# A minibinder on the Mlr4354-like protein from Sphingomonadales

The binder covered a sheet of the Mlr4354-like protein where aromatic side chains lie among arginines, along with neighbouring loops and a short, positively charged helix. All structures, and every judgement of whether binding rose, fell or held, were computed rather than measured.

Target sequence: MIRAAFLPLALLALSAPVQARDDLGVFSSWAAFRDPGVPRCYAIARPAASGRSADYRPFASIGTWPKRQIRGQIHFRLSRKLASSPRITLAVGDRRFSLVGGGGDAWARDRRMDAAIVAAMRSAGRMTISATDSRNRRFTDRYDLTGAATAMDAATVGCARR

Starting binder: MDVEDRVEEKAKKSDDPYEVLKDLLKNDPEFRYMTMLEGDVDEGTIKARASHYARRIFGYKVQ

Predicted starting complex, target first:
Amino acid sequence: MIRAAFLPLALLALSAPVQARDDLGVFSSWAAFRDPGVPRCYAIARPAASGRSADYRPFASIGTWPKRQIRGQIHFRLSRKLASSPRITLAVGDRRFSLVGGGGDAWARDRRMDAAIVAAMRSAGRMTISATDSRNRRFTDRYDLTGAATAMDAATVGCARR
Amino acid sequence: MDVEDRVEEKAKKSDDPYEVLKDLLKNDPEFRYMTMLEGDVDEGTIKARASHYARRIFGYKVQ
């Protein structure tokens, strides 16, 4: 005599975490994502080159935060820990920007600077971010901008639909 | 309630929003995910990110 115990099929549906991140594509050196649980969308890249000494895993991101009406907010995770009172210079083609930050992070000073940086990124091939680290040594993180404009557009479209 | 709303509400209800934000960056997994904060975090990172999010929530009027 065979006794069958059925496990409910619904157990397979319970493995999903908090709202999954959507991959919006890879565009050369840049990727774009939609994070509906936040919510946010963003374009992100790792640097093409950094110094051999690193305190952090660096990246550049351009974020869209639809609930706060924020479009094109730049954020750098730097490769190294910053000196006190840091002077953080972003060069995008021929344009230069003085960023604000501390620890291992940098942002634009305001929304107008965010917009100017994003505009410069659309027409430049490279950007570099340079500062003095906590050991009083200069460092530079260099980014290839091939694909950046397309990734930023994908992020904008990704958050416009929700 | 999404992560952004929960963090903002908690900061706005506090007498010291900067300290709340530092605590959330250390101890709240959803806020750490939202801010793309990886691994162990040093004090400089916590301070800079808390200042950034305080300015974001309150604008330029944070003390």
């Amino acid at each position: 005599m065979i006794r069958a115990a059925f496990l409910p099929l619904a157990l397979l549906a319970l493995s999903a975490p908090v709202q999954a991140r959507d991959d919006l594509g890879v565009f050369s050196s840049w990727a774009a994502f939609r994070d509906p649980g936040v919510p946010r969308c963003y374009a992100i890249a790792r640097p093409a080159a950094s110094g051999r000494s690193a305190d952090y895993r660096p990246f550049a991101s351009i974020g869209t935060w639809p609930k706060r009406q924020i479009r094109g907010q730049i954020h750098f995770r730097l490769s190294r820990k910053l000196a006190s009172s840091p002077r953080i210079t972003l060069a995008v083609g021929d344009r230069r920007f003085s960023l604000v930050g501390g620890g291992g992070d940098a942002w634009a000073r305001d929304r107008r600077m965010d917009a100017a940086i994003v505009a410069a990124m659309r027409s430049a091939g490279r950007m570099t971010i340079s500062a003095t680290d906590s050991r009083n040594r200069r460092f530079t993180d260099r980014y290839d901008l091939t694909g950046a404009a397309t990734a930023m557009d994908a992020a904008t479209v990704g958050c416009a639909r929700r | 309630m999404d992560v952004e709303d929960r963090v903002e509400e908690k900061a706005k209800k506090s007498d010291d929003p900067y300290e709340v934000l530092k605590d959330l960056l250390k101890n709240d997994p959803e806020f750490r995910y939202m801010t793309m904060l990886e691994g162990d975090v040093d004090e400089g990172t916590i301070k800079a990110r808390a200042s950034h999010y305080a300015r974001r929530i309150f604008g330029y009027k944070v003390q």

The binder's first helix faced target Lys67 and Arg68. Its third helix and following loop lay over target Val38, Arg40, Tyr42 and Phe59, and its fourth ran past target Trp107 and Trp65. The starting design served as the current lead, and each mutant was built from whichever design held that role.

## The first helix, the loop and the fourth helix

The first mutant, with asparagine in place of Asp5 and glutamate in place of Asp42, was expected to bind far less tightly than the current lead. Binder Asp5 had formed salt bridges with target Lys67 and Arg68, and Asp42 a hydrogen bond with target Tyr56. No reliable pose emerged, so either the lost charge or the longer side chain could have been responsible.

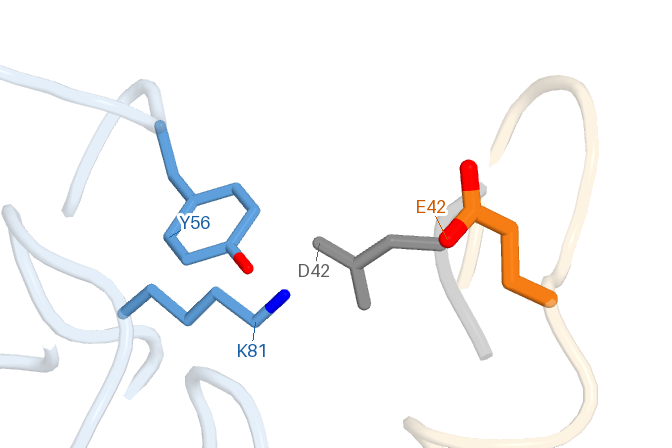
Glutamate in place of Asp42, overlaid on the earlier pose near target Tyr56 and Lys81, with the old side chain gray, the new one orange and target residues blue. Each close-up shows one of several predicted models, with close polar atoms joined by dashes; the discussion ignores those that don't recur across predictions.

In our computational screen, leucine in place of Ala48 with tryptophan in place of Arg49 was predicted to weaken binding greatly. Both new side chains touched target Trp107, but the salt bridge from binder position 49 to target Asp105 disappeared. Two bulky neighbours may have crowded this patch.

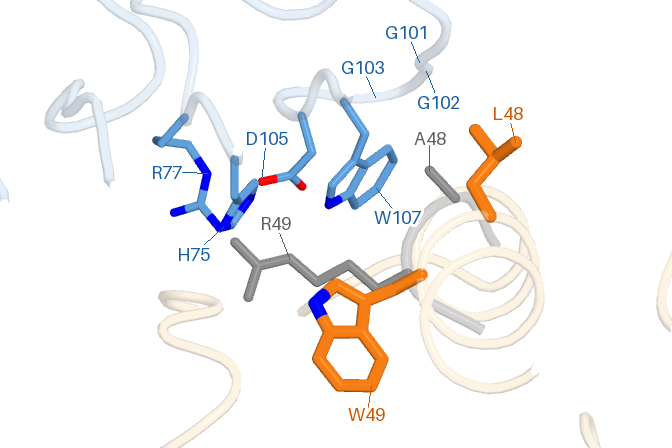
Leucine in place of Ala48 and tryptophan in place of Arg49, near target Gly102, Asp105 and Trp107.

The predicted effect of methionine in place of Gly44 was neutral. Glycine had only grazed target Gly102 and Gly103, and methionine added just a glancing contact with target Lys81, suggesting a position with little to grip.

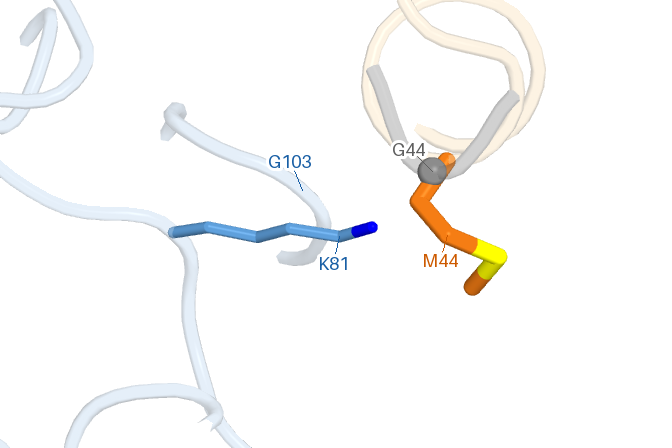
Methionine in place of Gly44, near target Lys81 and Gly103.

The mutant with leucine in place of Tyr33 and aspartate in place of Met34 was expected to bind about as well as the current lead. Binder position 33 lost its hydrogen bond to target Asp35. Position 34 traded contact with target Val38 and Trp65 for a salt bridge to target Arg40, which may have offset the losses.

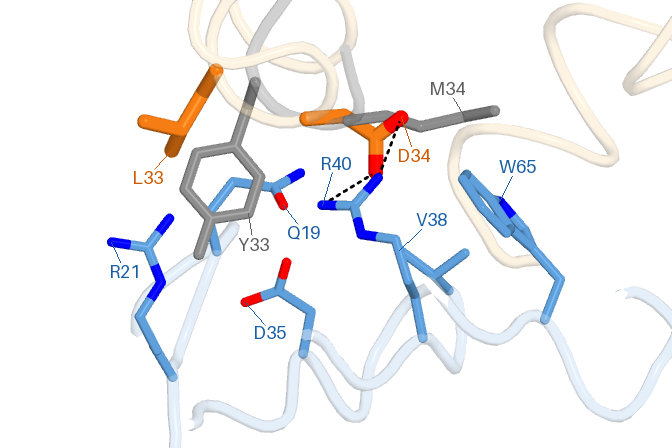
Leucine in place of Tyr33 and aspartate in place of Met34, near target Asp35, Val38, Arg40 and Trp65.

Isoleucine in place of Asp42 with glutamine in place of Arg49 was predicted to weaken binding sharply. Isoleucine cannot reproduce the side-chain hydrogen bond to target Tyr56, nor glutamine the salt bridge to target Asp105. Without a dependable pose, neither could be singled out.

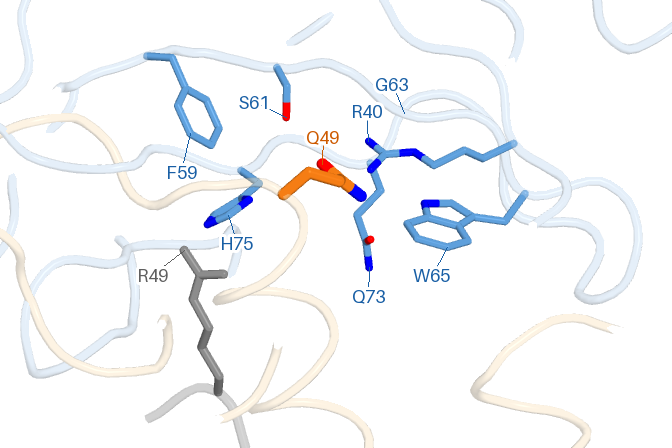
Glutamine in place of Arg49, overlaid on the earlier pose, with target Trp65, Gln73 and His75.

## The target's sheet and its borders

The computed effect of asparagine in place of Asp2 with isoleucine in place of Met36 was neutral. Binder Asn2 lacked the salt bridge to target Lys67, while Ile36 kept target Tyr42 and Phe59 but no longer reached target Arg40. Both lost contacts appeared dispensable.

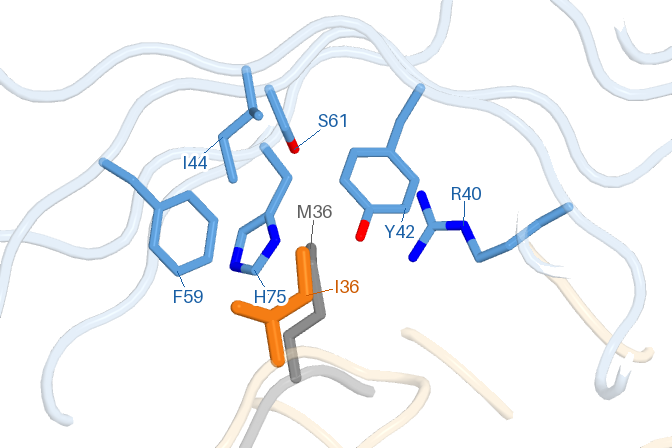
Isoleucine in place of Met36, near target Arg40, Tyr42 and Phe59.

The mutant with phenylalanine in place of Met36 was expected to bind more tightly, and became the current lead. The ring met the same target residues as methionine: Arg40, Tyr42 and Phe59. A flat, rigid side chain probably fitted better among two aromatics and an arginine. Elsewhere, binder Tyr53 gained contact with target Trp65, while binder Arg56 left it and hydrogen-bonded to the backbone of target Ala108.

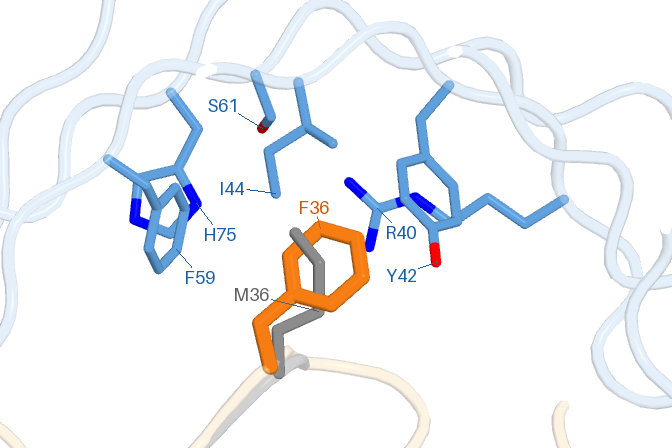
Phenylalanine in place of Met36, near target Arg40, Tyr42 and Phe59.

Asparagine in place of Tyr33 was predicted to weaken binding. Tyrosine had rested on target Asp35 and Val38, whereas asparagine hydrogen-bonded to target Arg21. Since leucine had been tolerated in an earlier pair, the cost may have come from a small polar side chain, which also suits helices less well.

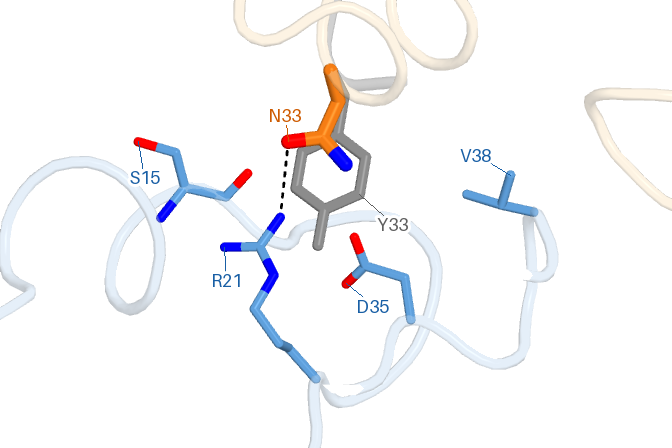
Asparagine in place of Tyr33, near target Arg21, Asp35 and Val38.

The predicted effect of isoleucine in place of Val3 with histidine in place of Thr45 was a large reduction in binding, with no trustworthy pose. Binder Val3 had bonded to target Gly37 and Val38 through its backbone, which isoleucine could also do. That cast suspicion, without proof, on the bulky histidine where Thr45 had hydrogen-bonded to target Arg77.

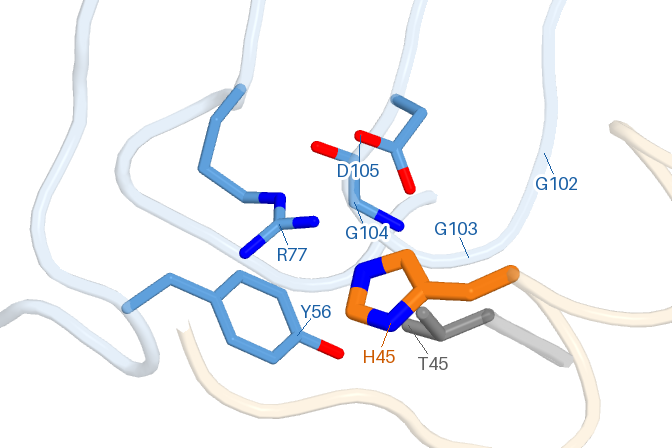
Histidine in place of Thr45, near target Tyr56, Arg77 and Gly104.

The mutant with methionine in place of Tyr53 and glutamate in place of Phe58 was expected to bind far less tightly than the current lead. The binder's rings had lain against target Trp65 and Arg68, respectively. Both contacts vanished and the binder shifted, while glutamate formed no lasting salt bridge. Together, the rings probably helped seat the fourth helix.

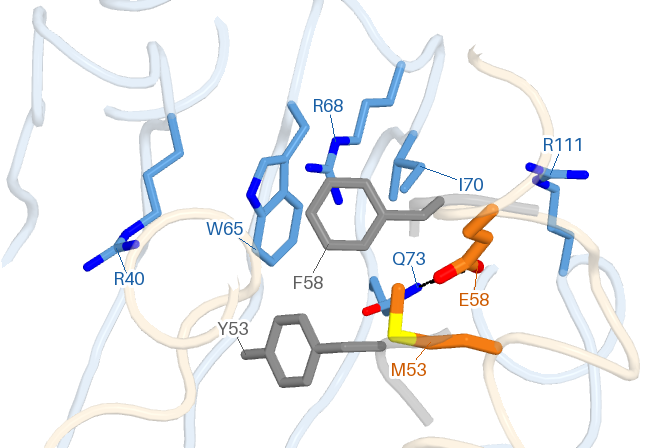
Methionine in place of Tyr53 and glutamate in place of Phe58, near target Trp65 and Arg68.

## The target's basic edge and aromatic patches

In our screen, tyrosine in place of Asp2 with glycine in place of Glu8 was predicted to leave binding essentially unchanged. Salt bridges to target Lys67 and Arg68 were lost, but binder Tyr2 spread over target Gly37, Val38, Pro39 and Lys67, perhaps compensating.

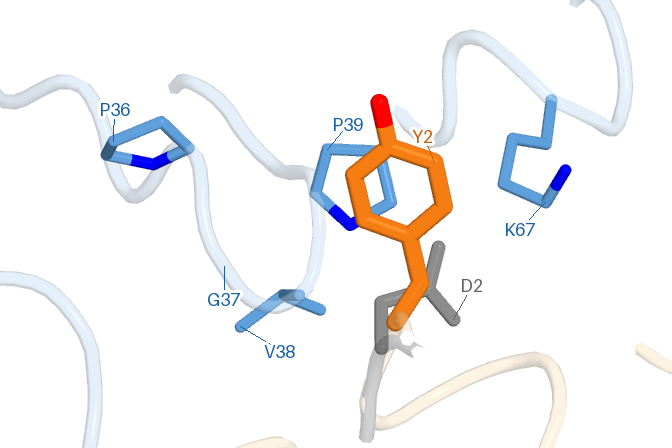
Tyrosine in place of Asp2, near target Gly37, Val38, Pro39 and Lys67.

The computed effect of tyrosine in place of Phe36 with valine in place of Thr45 was a large reduction in binding. One replacement added a hydroxyl at the site beside target Tyr42 and Phe59; the other removed the hydroxyl that had bonded to target Arg77. No credible pose was available to separate them.

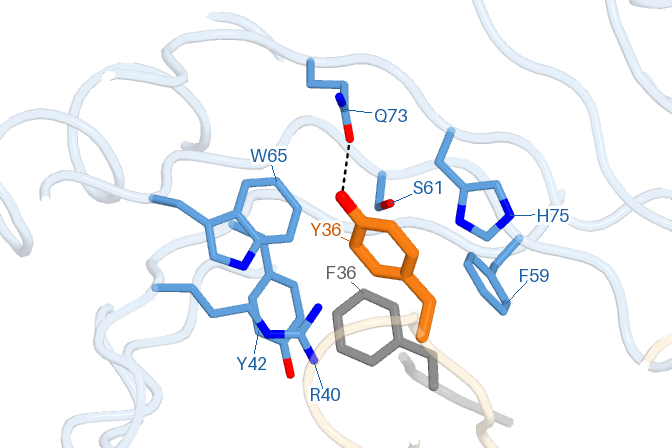
Tyrosine in place of Phe36, near target Arg40, Tyr42 and Phe59.

The mutant with methionine in place of Tyr33 and valine in place of Ile57 was expected to match the current lead in binding. Binder Val57 still touched target Trp65, and Met33 made no persistent target contact. Again, the hydrogen bond to target Asp35 seemed optional.

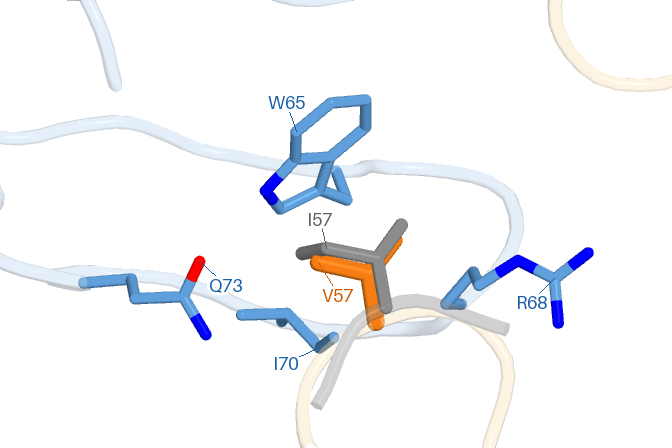
Valine in place of Ile57, near target Trp65 and Ile70.

Histidine in place of Glu38 with leucine in place of Arg49 was predicted to weaken binding severely. The pair removed the charges behind two salt bridges, to target Arg57 and Asp105, and left no convincing pose from which to apportion the loss.

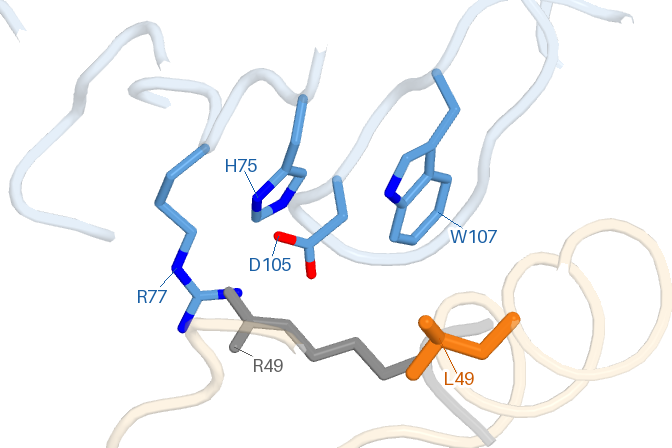
Leucine in place of Arg49, near target Arg77, Asp105 and Trp107.

The predicted effect of tyrosine in place of Phe58 was a reduction in binding. Either ring lay against target Arg68, and the contacts did not explain the difference.

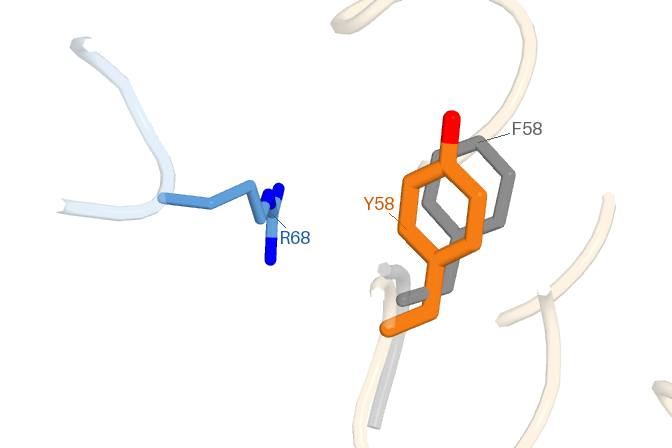
Tyrosine in place of Phe58, beside target Arg68.

The mutant with aspartate in place of Glu4 and lysine in place of Glu38 was expected to bind less tightly than the current lead. Binder Asp4 retained the salt bridge to target Arg68, but Lys38 lost the one to target Arg57. The charge reversal was the likelier cause, though it was not tested alone.

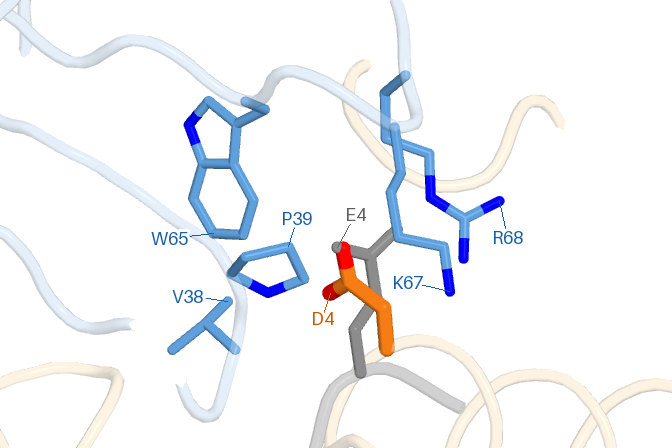
Aspartate in place of Glu4, near target Val38, Lys67 and Arg68.

Threonine in place of Asp2 with isoleucine in place of Arg49 was predicted to strengthen binding, and this mutant became the current lead. Binder Thr2 touched only target Pro39. Ile49 lay against target Asp105 and Trp107, giving up a salt bridge but removing a positive charge near target Arg77. That arginine now bonded to the backbone of binder Thr35 and Phe36, while binder Thr45 switched to target Tyr56.

Relieved repulsion may have helped, but the three other uncharged replacements at position 49 had all fared badly. Isoleucine's shape or the accompanying replacements could account for the difference, and neither member of this pair was tested alone.

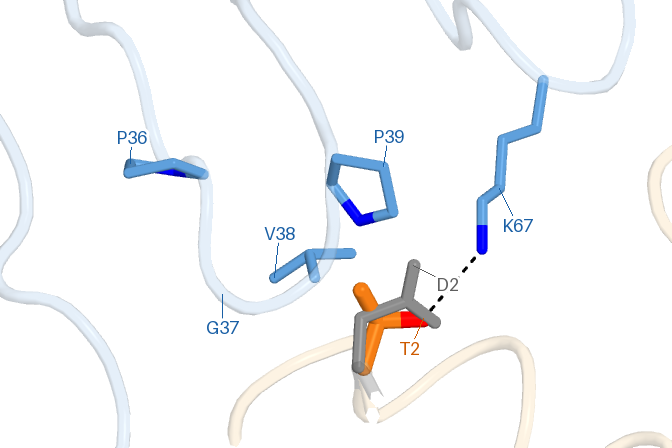
Threonine in place of Asp2, near target Val38, Pro39 and Lys67.

## The resulting interface

The best design overall carried threonine in place of Asp2, phenylalanine in place of Met36 and isoleucine in place of Arg49. It had a confidently modelled interface and was predicted to bind more tightly than the starting design.

Final binder: MTVEDRVEEKAKKSDDPYEVLKDLLKNDPEFRYMTFLEGDVDEGTIKAIASHYARRIFGYKVQ

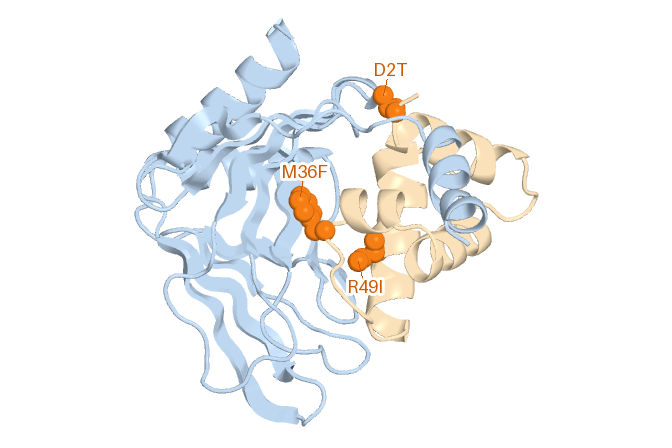
The whole final complex, with the target pale blue, the binder pale orange and side chains that differ from the start as orange spheres.

The predictions favored phenylalanine at binder position 36, against target Arg40, Tyr42 and Phe59, the only gain traced to a single replacement. They also favored keeping binder Tyr53 on target Trp65 and Phe58 on target Arg68, and isoleucine at position 49 beside target Trp107, at least alongside Thr2.

On evidence from paired replacements, they favored acids at binder positions 5 and 38, facing target Lys67 and Arg57, and the short hydrogen-bonding Asp42 and Thr45 near target Tyr56. Binder positions 2, 8, 34, 44 and 57 tolerated the changes tried. The predictions argued against asparagine at binder position 33, tyrosine at 58, bulky residues at 48 and 49 together and, less certainly, a positive charge at 38.